# Shaping a minibinder for archaeal SRP19

A tryptophan, sitting beside a second one in a loop rich in lysine and arginine, is the most distinctive residue of this site on the archaeal signal recognition particle 19 kDa protein (SRP19).

Target sequence: MRDKWVLWPIYFDIDASKKEGRKVGKELAVKNPTADEIFRAAKKLGLNPVKEEKAYPKRWWRKEGRVLVEKKGRKTDIIKRIAEIIKQNRGNI

Starting minibinder, 93 residues: QDEDEKEELKDYAYSFKKLKKALKRNKGAKENEAVYPYEAGEEEEEGGGYKPPVPYATLKKTTKLLEKARGNLKKMEKIMEDAAKERKAIAAQ

Predicted complex (target, then binder):
């Protein structure tokens, strides 16, 4: 039994369709999101993230990684908060 | 049953179905012939850009192993990781 949510970079990828795995609207998505960006955002939120070198099942040819985060709320809410931070970090440059 | 595991199994089933179609499409190919695991038009709906070719032998082996491993997340994950490594090794030649 897992006590963590799994977050994949494709969840935040503006170039991915929702059918492929994007989980936020394009207004909250970014180009070429990375597991490092998810990790840093999750750390900022106090979710005690762990990075793993895994490939997303629908994009198995790209070893993009994934991030495990504590289940401190609904997965959809956590995804949105992480997306906001990633976009904020990119927009402030 | 973990919702993340359920989603991952569904996503592996999606990839397995695509590989089965690719195997049928490339019937008669030579073992070392580079073949595409997805049709050209499919990339528009899947996102993630270019989907690199793999050896026909890799396509055959991976598809057969995934069929046997249905419902077993750890086995399917390992099978897809091995397929990605075989593709990457050939691209480096």
């Amino acid at each position: 039994m897992r006590d963590k949510w799994v977050l994949w970079p494709i969840y935040f990828d503006i170039d991915a369709s929702k059918k492929e795995g994007r989980k936020v609207g394009k207004e909250l998505a970014v180009k070429n999101p990375t597991a490092d960006e998810i990790f840093r955002a999750a750390k900022k939120l106090g979710l005690n993230p762990v990075k793993e070198e895994k490939a997303y099942p629908k994009r198995w040819w790209r070893k993009e990684g994934r991030v495990l985060v504590e289940k401190k709320g609904r997965k959809t809410d956590i995804i949105k908060r992480i997306a906001e931070i990633i976009k904020q970090n990119r927009g402030n440059i | 049953q973990d919702e993340d595991e359920k989603e991952e199994l569904k996503d592996y089933a999606y990839s397995f179905k695509k590989l089965k179609k690719a195997l049928k499409r490339n019937k008669g190919a030579k073992e070392n012939e580079a073949v595409y695991p997805y049709e050209a038009g499919e990339e528009e709906e899947e996102g993630g850009g270019y989907k690199p070719p793999v050896p026909y032998a890799t396509l055959k082996k991976t598809t057969k192993l995934l069929e046997k491993a249905r419902g077993n997340l750890k086995k399917m994950e390992k099978i897809m990781e091995d397929a990605a490594k075989e593709r990457k090794a050939i691209a480096a030649q």

Every structure and binding outcome here came from computation, not experiment.

In the starting model, the binder's first helix lay against target Pro57 and Lys58, its third helix met target Lys54 and Trp60, and a long loop reached target Trp60 and Trp61. Each design changed binder residues in the template, meaning the best design up to that point.

## 1. Arginine in place of Tyr14

Arginine in place of Tyr14 reduced predicted binding. The tyrosine had rested against target Lys58, and the variant could not be placed reliably. A positive charge probably made a poor neighbor for that lysine.

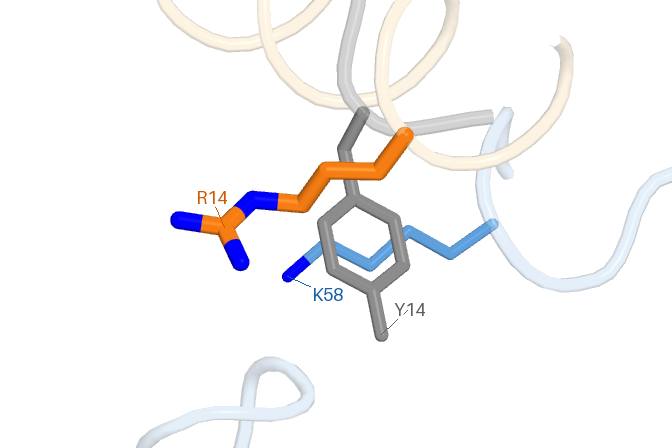
Arginine (orange) in place of Tyr14 (gray), with target Lys58 (blue). These views use one predicted model apiece and draw its polar contacts as dashes; only those that persist from model to model count as bonds in the text.

## 2. Aspartate in place of Glu8

Aspartate in place of Glu8, in the first helix, was computed to be unfavorable. Glutamate had formed salt bridges with target Arg2 and Arg66. No dependable pose emerged, but the shorter acid may have lost reach while offering nothing in return.

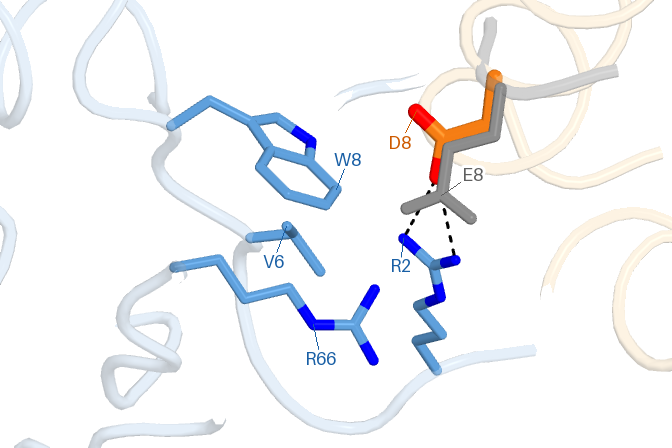
Aspartate in place of Glu8, with target Arg2, Val6, Trp8 and Arg66.

## 3. Phenylalanine in place of Glu77

With phenylalanine in place of Glu77, the modelled interaction got weaker. This third-helix glutamate had lain along target Lys54 and paired with its charge. A ring cannot form that salt bridge, a plausible cause, although the new pose was uncertain.

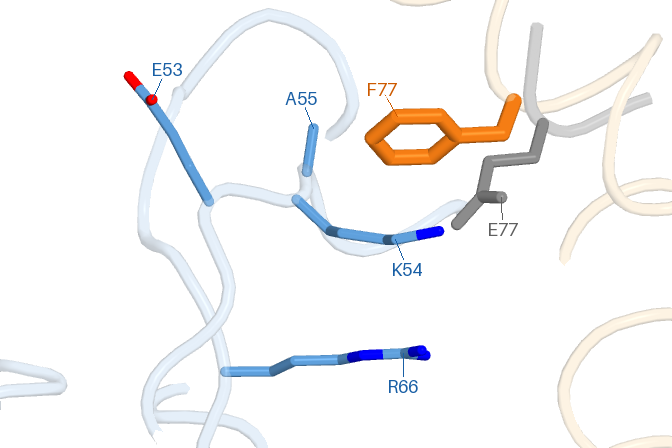
Phenylalanine in place of Glu77, with target Glu53, Lys54, Ala55 and Arg66.

## 4. Methionine in place of Glu8

Methionine in place of Glu8 was expected to enhance affinity. The salt bridges to target Arg2 and Arg66 gave way to packing against target Pro57, suggesting that a flexible nonpolar chain on the proline ring was worth more than those charge pairs. This design became the template.

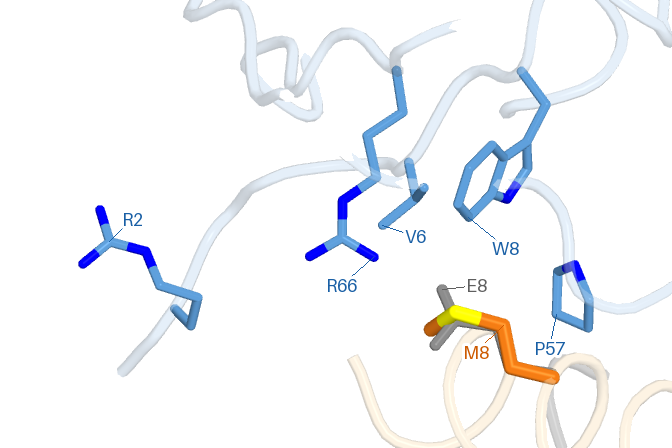
Methionine in place of Glu8, with target Arg2, Pro57 and Arg66.

## 5. Valine in place of Tyr38, threonine in place of Glu44

Valine in place of Tyr38, together with threonine in place of Glu44, left predicted binding about unchanged. Within the long loop, position 38 lost its hold on target Trp61, while position 44, previously without a steady partner, grazed target Glu20. Neither change was kept.

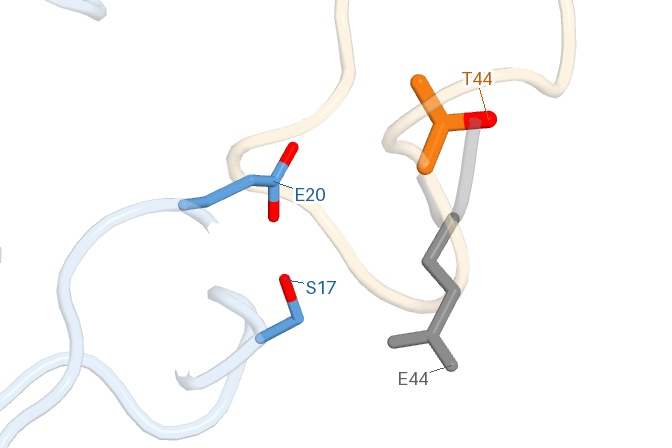
Threonine in place of Glu44, with target Ser17 and Glu20.

## 6. Glutamate in place of Asp11, serine in place of Asp82

Glutamate in place of Asp11 and serine in place of Asp82 made the design far less likely to bind, by the model. Asp11 had fitted against target Pro57 and Lys58, forming a salt bridge with the lysine, whereas Asp82 in the third helix had no lasting contact. That made position 11 the likelier culprit, but the changes were never separated and the variant had no reliable pose.

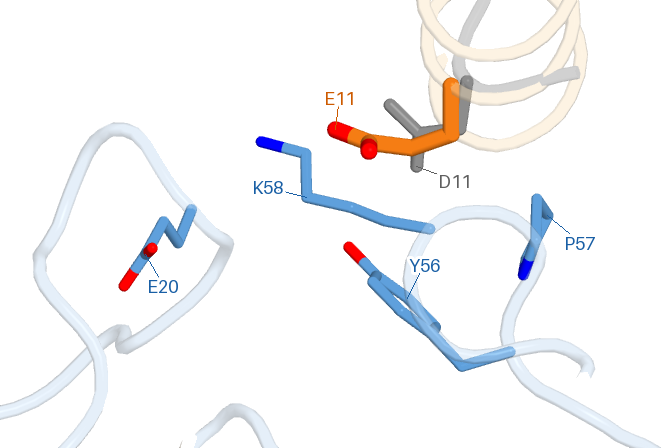
Glutamate in place of Asp11, with target Tyr56, Pro57 and Lys58.

## 7. Glutamine in place of Tyr38

Predicted binding fell sharply with glutamine in place of Tyr38. The tyrosine had leaned on target Trp61, and no trustworthy pose was found for the variant. Since valine had been tolerated in design 5, albeit with a second change, glutamine's polarity may have mattered more than the missing ring.

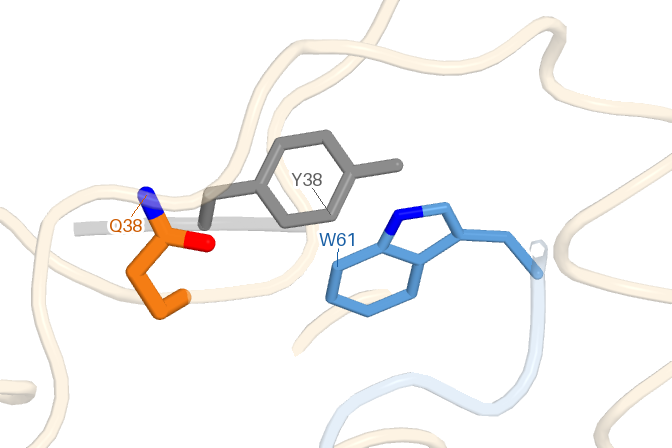
Glutamine in place of Tyr38, with target Trp61.

## 8. Serine in place of Ala84

Serine in place of Ala84, in the third helix, was computed to be roughly neutral. Alanine had only brushed target Trp60 and Trp61, while serine hydrogen-bonded to their backbone. Those bonds perhaps just repaid the cost of stripping water from the hydroxyl. The template kept alanine.

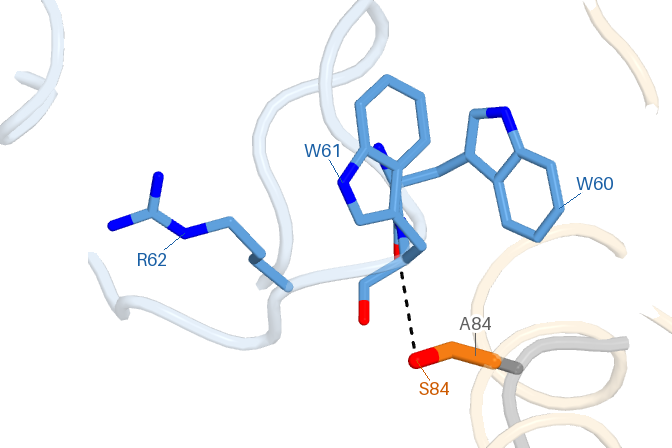
Serine in place of Ala84, with target Trp60, Trp61 and Arg62.

## 9. Leucine in place of Met8, proline in place of Ser15

Leucine in place of Met8 plus proline in place of Ser15 was expected to reduce affinity greatly. Met8 had touched target Pro57, and Ser15 had hydrogen-bonded to that residue's backbone. Proline cannot donate such a bond and tends to disrupt helices, but the pose was uncertain and this design alone could not apportion blame.

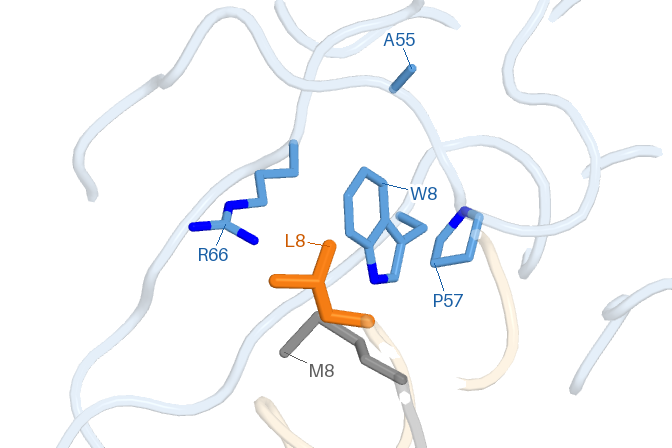
Leucine in place of Met8, overlaid on the earlier design's pose, with target Trp8, Ala55, Pro57 and Arg66.

## 10. Aspartate in place of Gln1

Aspartate in place of Gln1 made little difference to predicted binding. The binder's first residue went from having no steady partner to skimming target Met1, probably too marginal a contact to matter. The change was dropped.

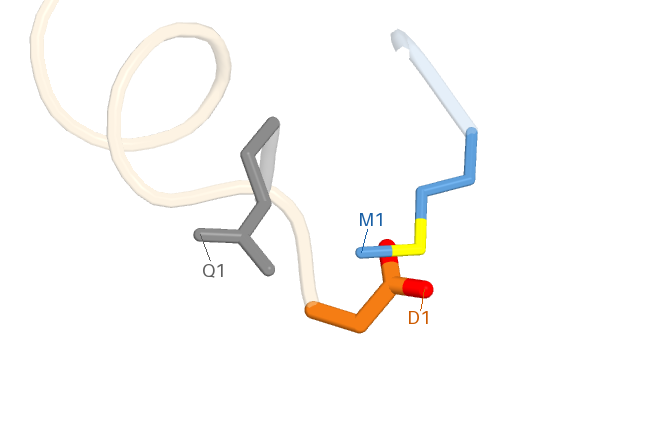
Aspartate in place of Gln1, with target Met1 and the old binder overlaid on the new pose.

## 11. Aspartate in place of Glu77

The modelled interaction weakened with aspartate in place of Glu77. The shorter acid left target Lys54 and paired with target Arg2 and Arg66. Elsewhere, binder Met8 came off target Pro57, and binder Asp4 shifted its packing from target Val6 to Trp5 and Lys75. With design 3, this suggested that position 77 needed both glutamate's charge and its length.

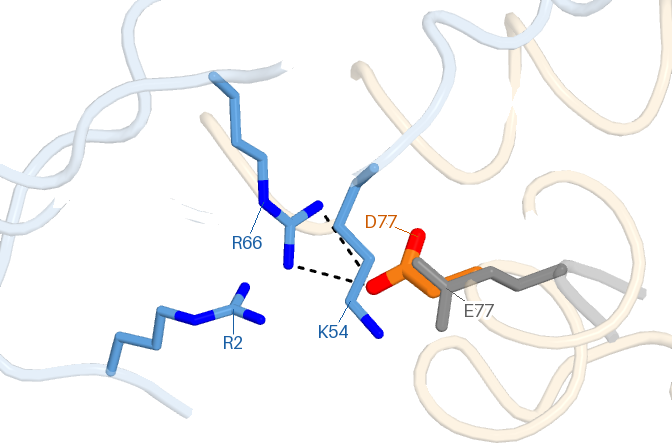
Aspartate in place of Glu77, with target Arg2, Lys54 and Arg66.

## 12. Leucine in place of Ala83

Leucine in place of Ala83 improved predicted binding. Both residues met target Trp60 from the third helix, but leucine presumably covered more of the broad indole ring. Binder Tyr38 also gained contact with that tryptophan. Leu83 joined Met8 in the template.

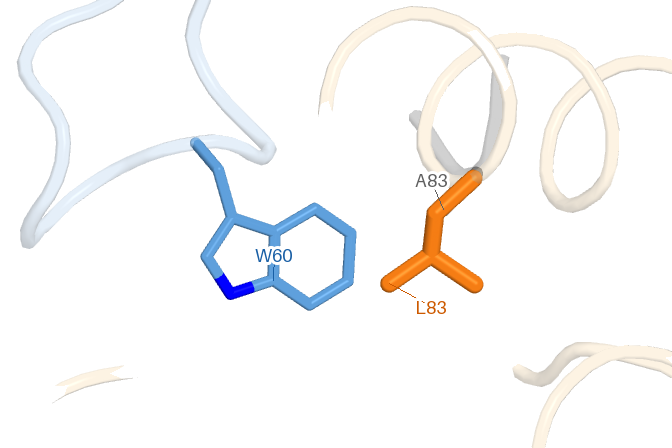
Leucine in place of Ala83, with target Trp60.

## 13. Leucine in place of Glu45

With leucine in place of Glu45, the modelled interaction stayed about level. The loop glutamate had hardly reached target Trp61, whereas leucine settled against it. The contacts did not explain why this brought no gain, and the template stayed as it was.

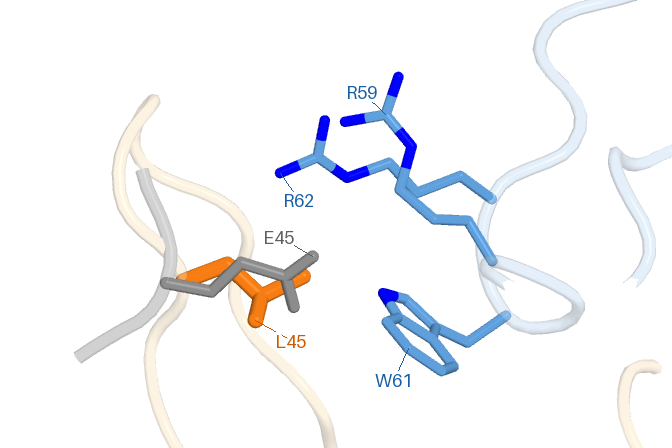
Leucine in place of Glu45, with target Arg59, Trp61 and Arg62.

## 14. Leucine in place of Met8

On its own, leucine in place of Met8 was computed to be strongly unfavorable. Leucine kept the contact with target Pro57 and added target Trp8, while binder Asp4 moved from target Val6 to Trp5 and Lys75. The branched side chain may have nudged the first helix out of position, though the contacts hardly accounted for so large a loss. This change could thus have sufficed for the result of design 9.

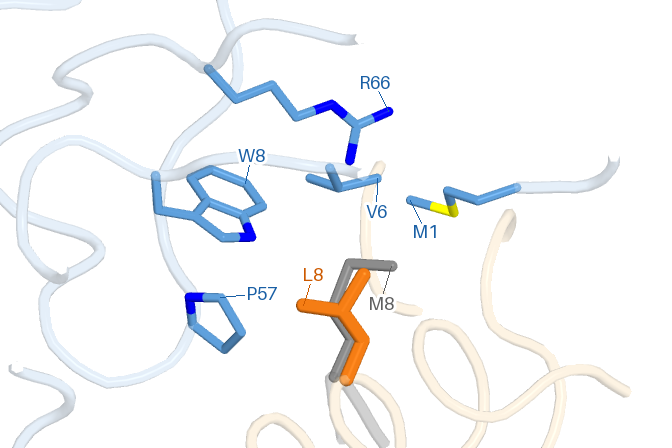
Leucine in place of Met8, with target Val6, Trp8 and Pro57.

## 15. Isoleucine in place of Pro37, leucine in place of Glu45

Isoleucine in place of Pro37, combined with leucine in place of Glu45, made binding more likely, by the model. Isoleucine lay against target Trp60 as proline had, and Leu45 now met target Glu20 instead of Trp61. Binder Tyr38 gained a hydrogen bond to target Trp60, binder Ala84 packed against the same residue, and binder Glu7 gained a salt bridge to target Lys75.

Since Leu45 alone had been neutral, the benefit probably came from Ile37 or from the pairing, perhaps by letting the loop resettle. Both changes entered the template.

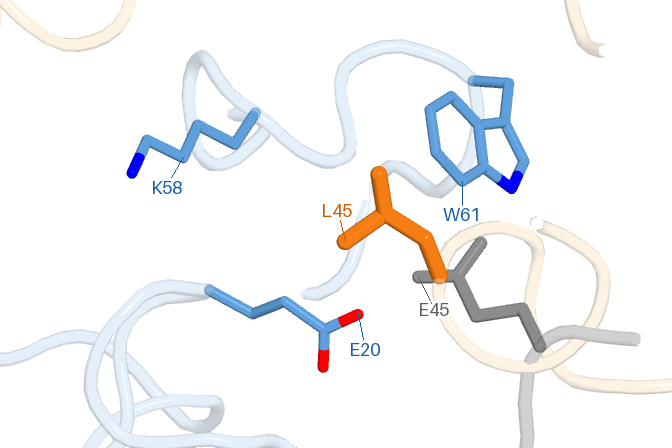
Leucine in place of Glu45, with target Glu20, Lys58 and Trp61 and the old binder overlaid on the new pose.

## 16. Glycine in place of Ala84

Glycine in place of Ala84 was expected to reduce affinity. Alanine had sat against target Trp60, which glycine scarcely reached. Unlike the serine tolerated earlier, glycine has no side chain, and it may also have loosened the helix. Elsewhere, binder Pro52 gained contact with target Trp61, and binder Glu7 lost a hydrogen bond to target Tyr11.

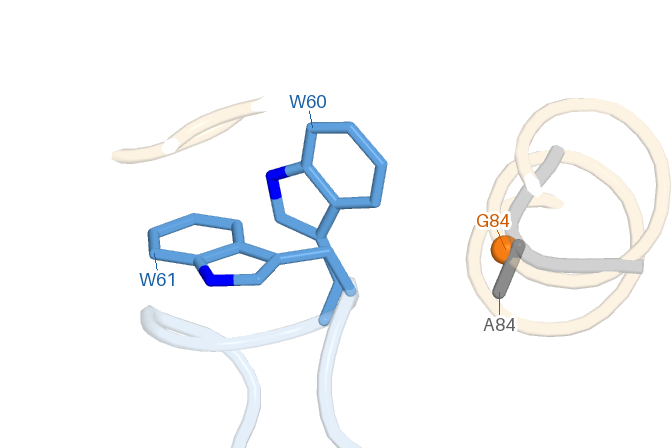
Glycine in place of Ala84, with target Trp60 and Trp61.

## 17. Arginine in place of Lys6, valine in place of Thr58

Predicted binding was essentially unchanged by arginine in place of Lys6 and valine in place of Thr58. These positions, in the binder's first and second helices, had no steady target contact before or after. Neither change was carried forward.

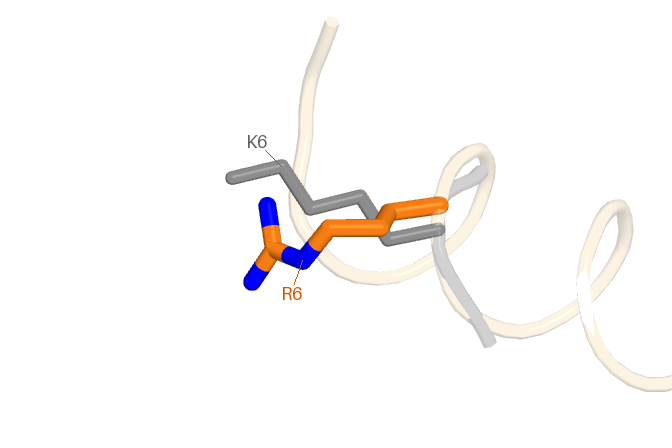
Arginine in place of Lys6, with no target residue near enough to draw.

## What this target wants from a binder

The best was design 15, carrying Met8, Ile37, Leu45 and Leu83. Its predicted binding was far better than the starting design's, and its interface was modelled with confidence.

Final sequence: QDEDEKEMLKDYAYSFKKLKKALKRNKGAKENEAVYIYEAGEEELEGGGYKPPVPYATLKKTTKLLEKARGNLKKMEKIMEDLAKERKAIAAQ

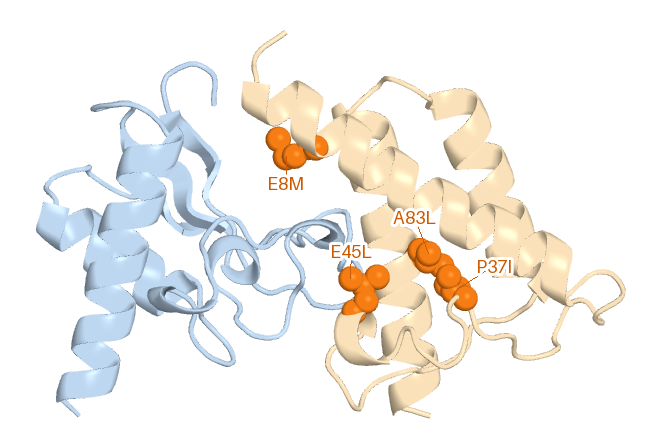
The final complex, with the target in pale blue, the binder in pale orange and side chains that differ from the start as orange spheres.

The predictions favored nonpolar cover for target Trp60 and Trp61. Binder Ile37, Tyr38, Met80, Leu83 and Ala84 gathered around Trp60, with Tyr38 and Arg87 spanning both tryptophans. Position 83 benefited from extra bulk, while position 84 accepted alanine or serine.

Along the first helix, the model preferred unbranched methionine at position 8 against target Pro57, and tyrosine at position 14 against target Lys58. Binder Asp11 and Ser15 supplied polar bonds to the same stretch, though neither was changed alone. Acids met the target's lysines, notably binder Glu77 at target Lys54, with the untested Asp4, Glu7 and Glu81 also forming salt bridges.

The predictions argued against leucine or aspartate at binder position 8, arginine at 14, glutamine at 38, phenylalanine or aspartate at 77, and glycine at 84. An added contact did not by itself ensure better predicted binding, and the changes tried at positions 1, 6 and 58 made little difference.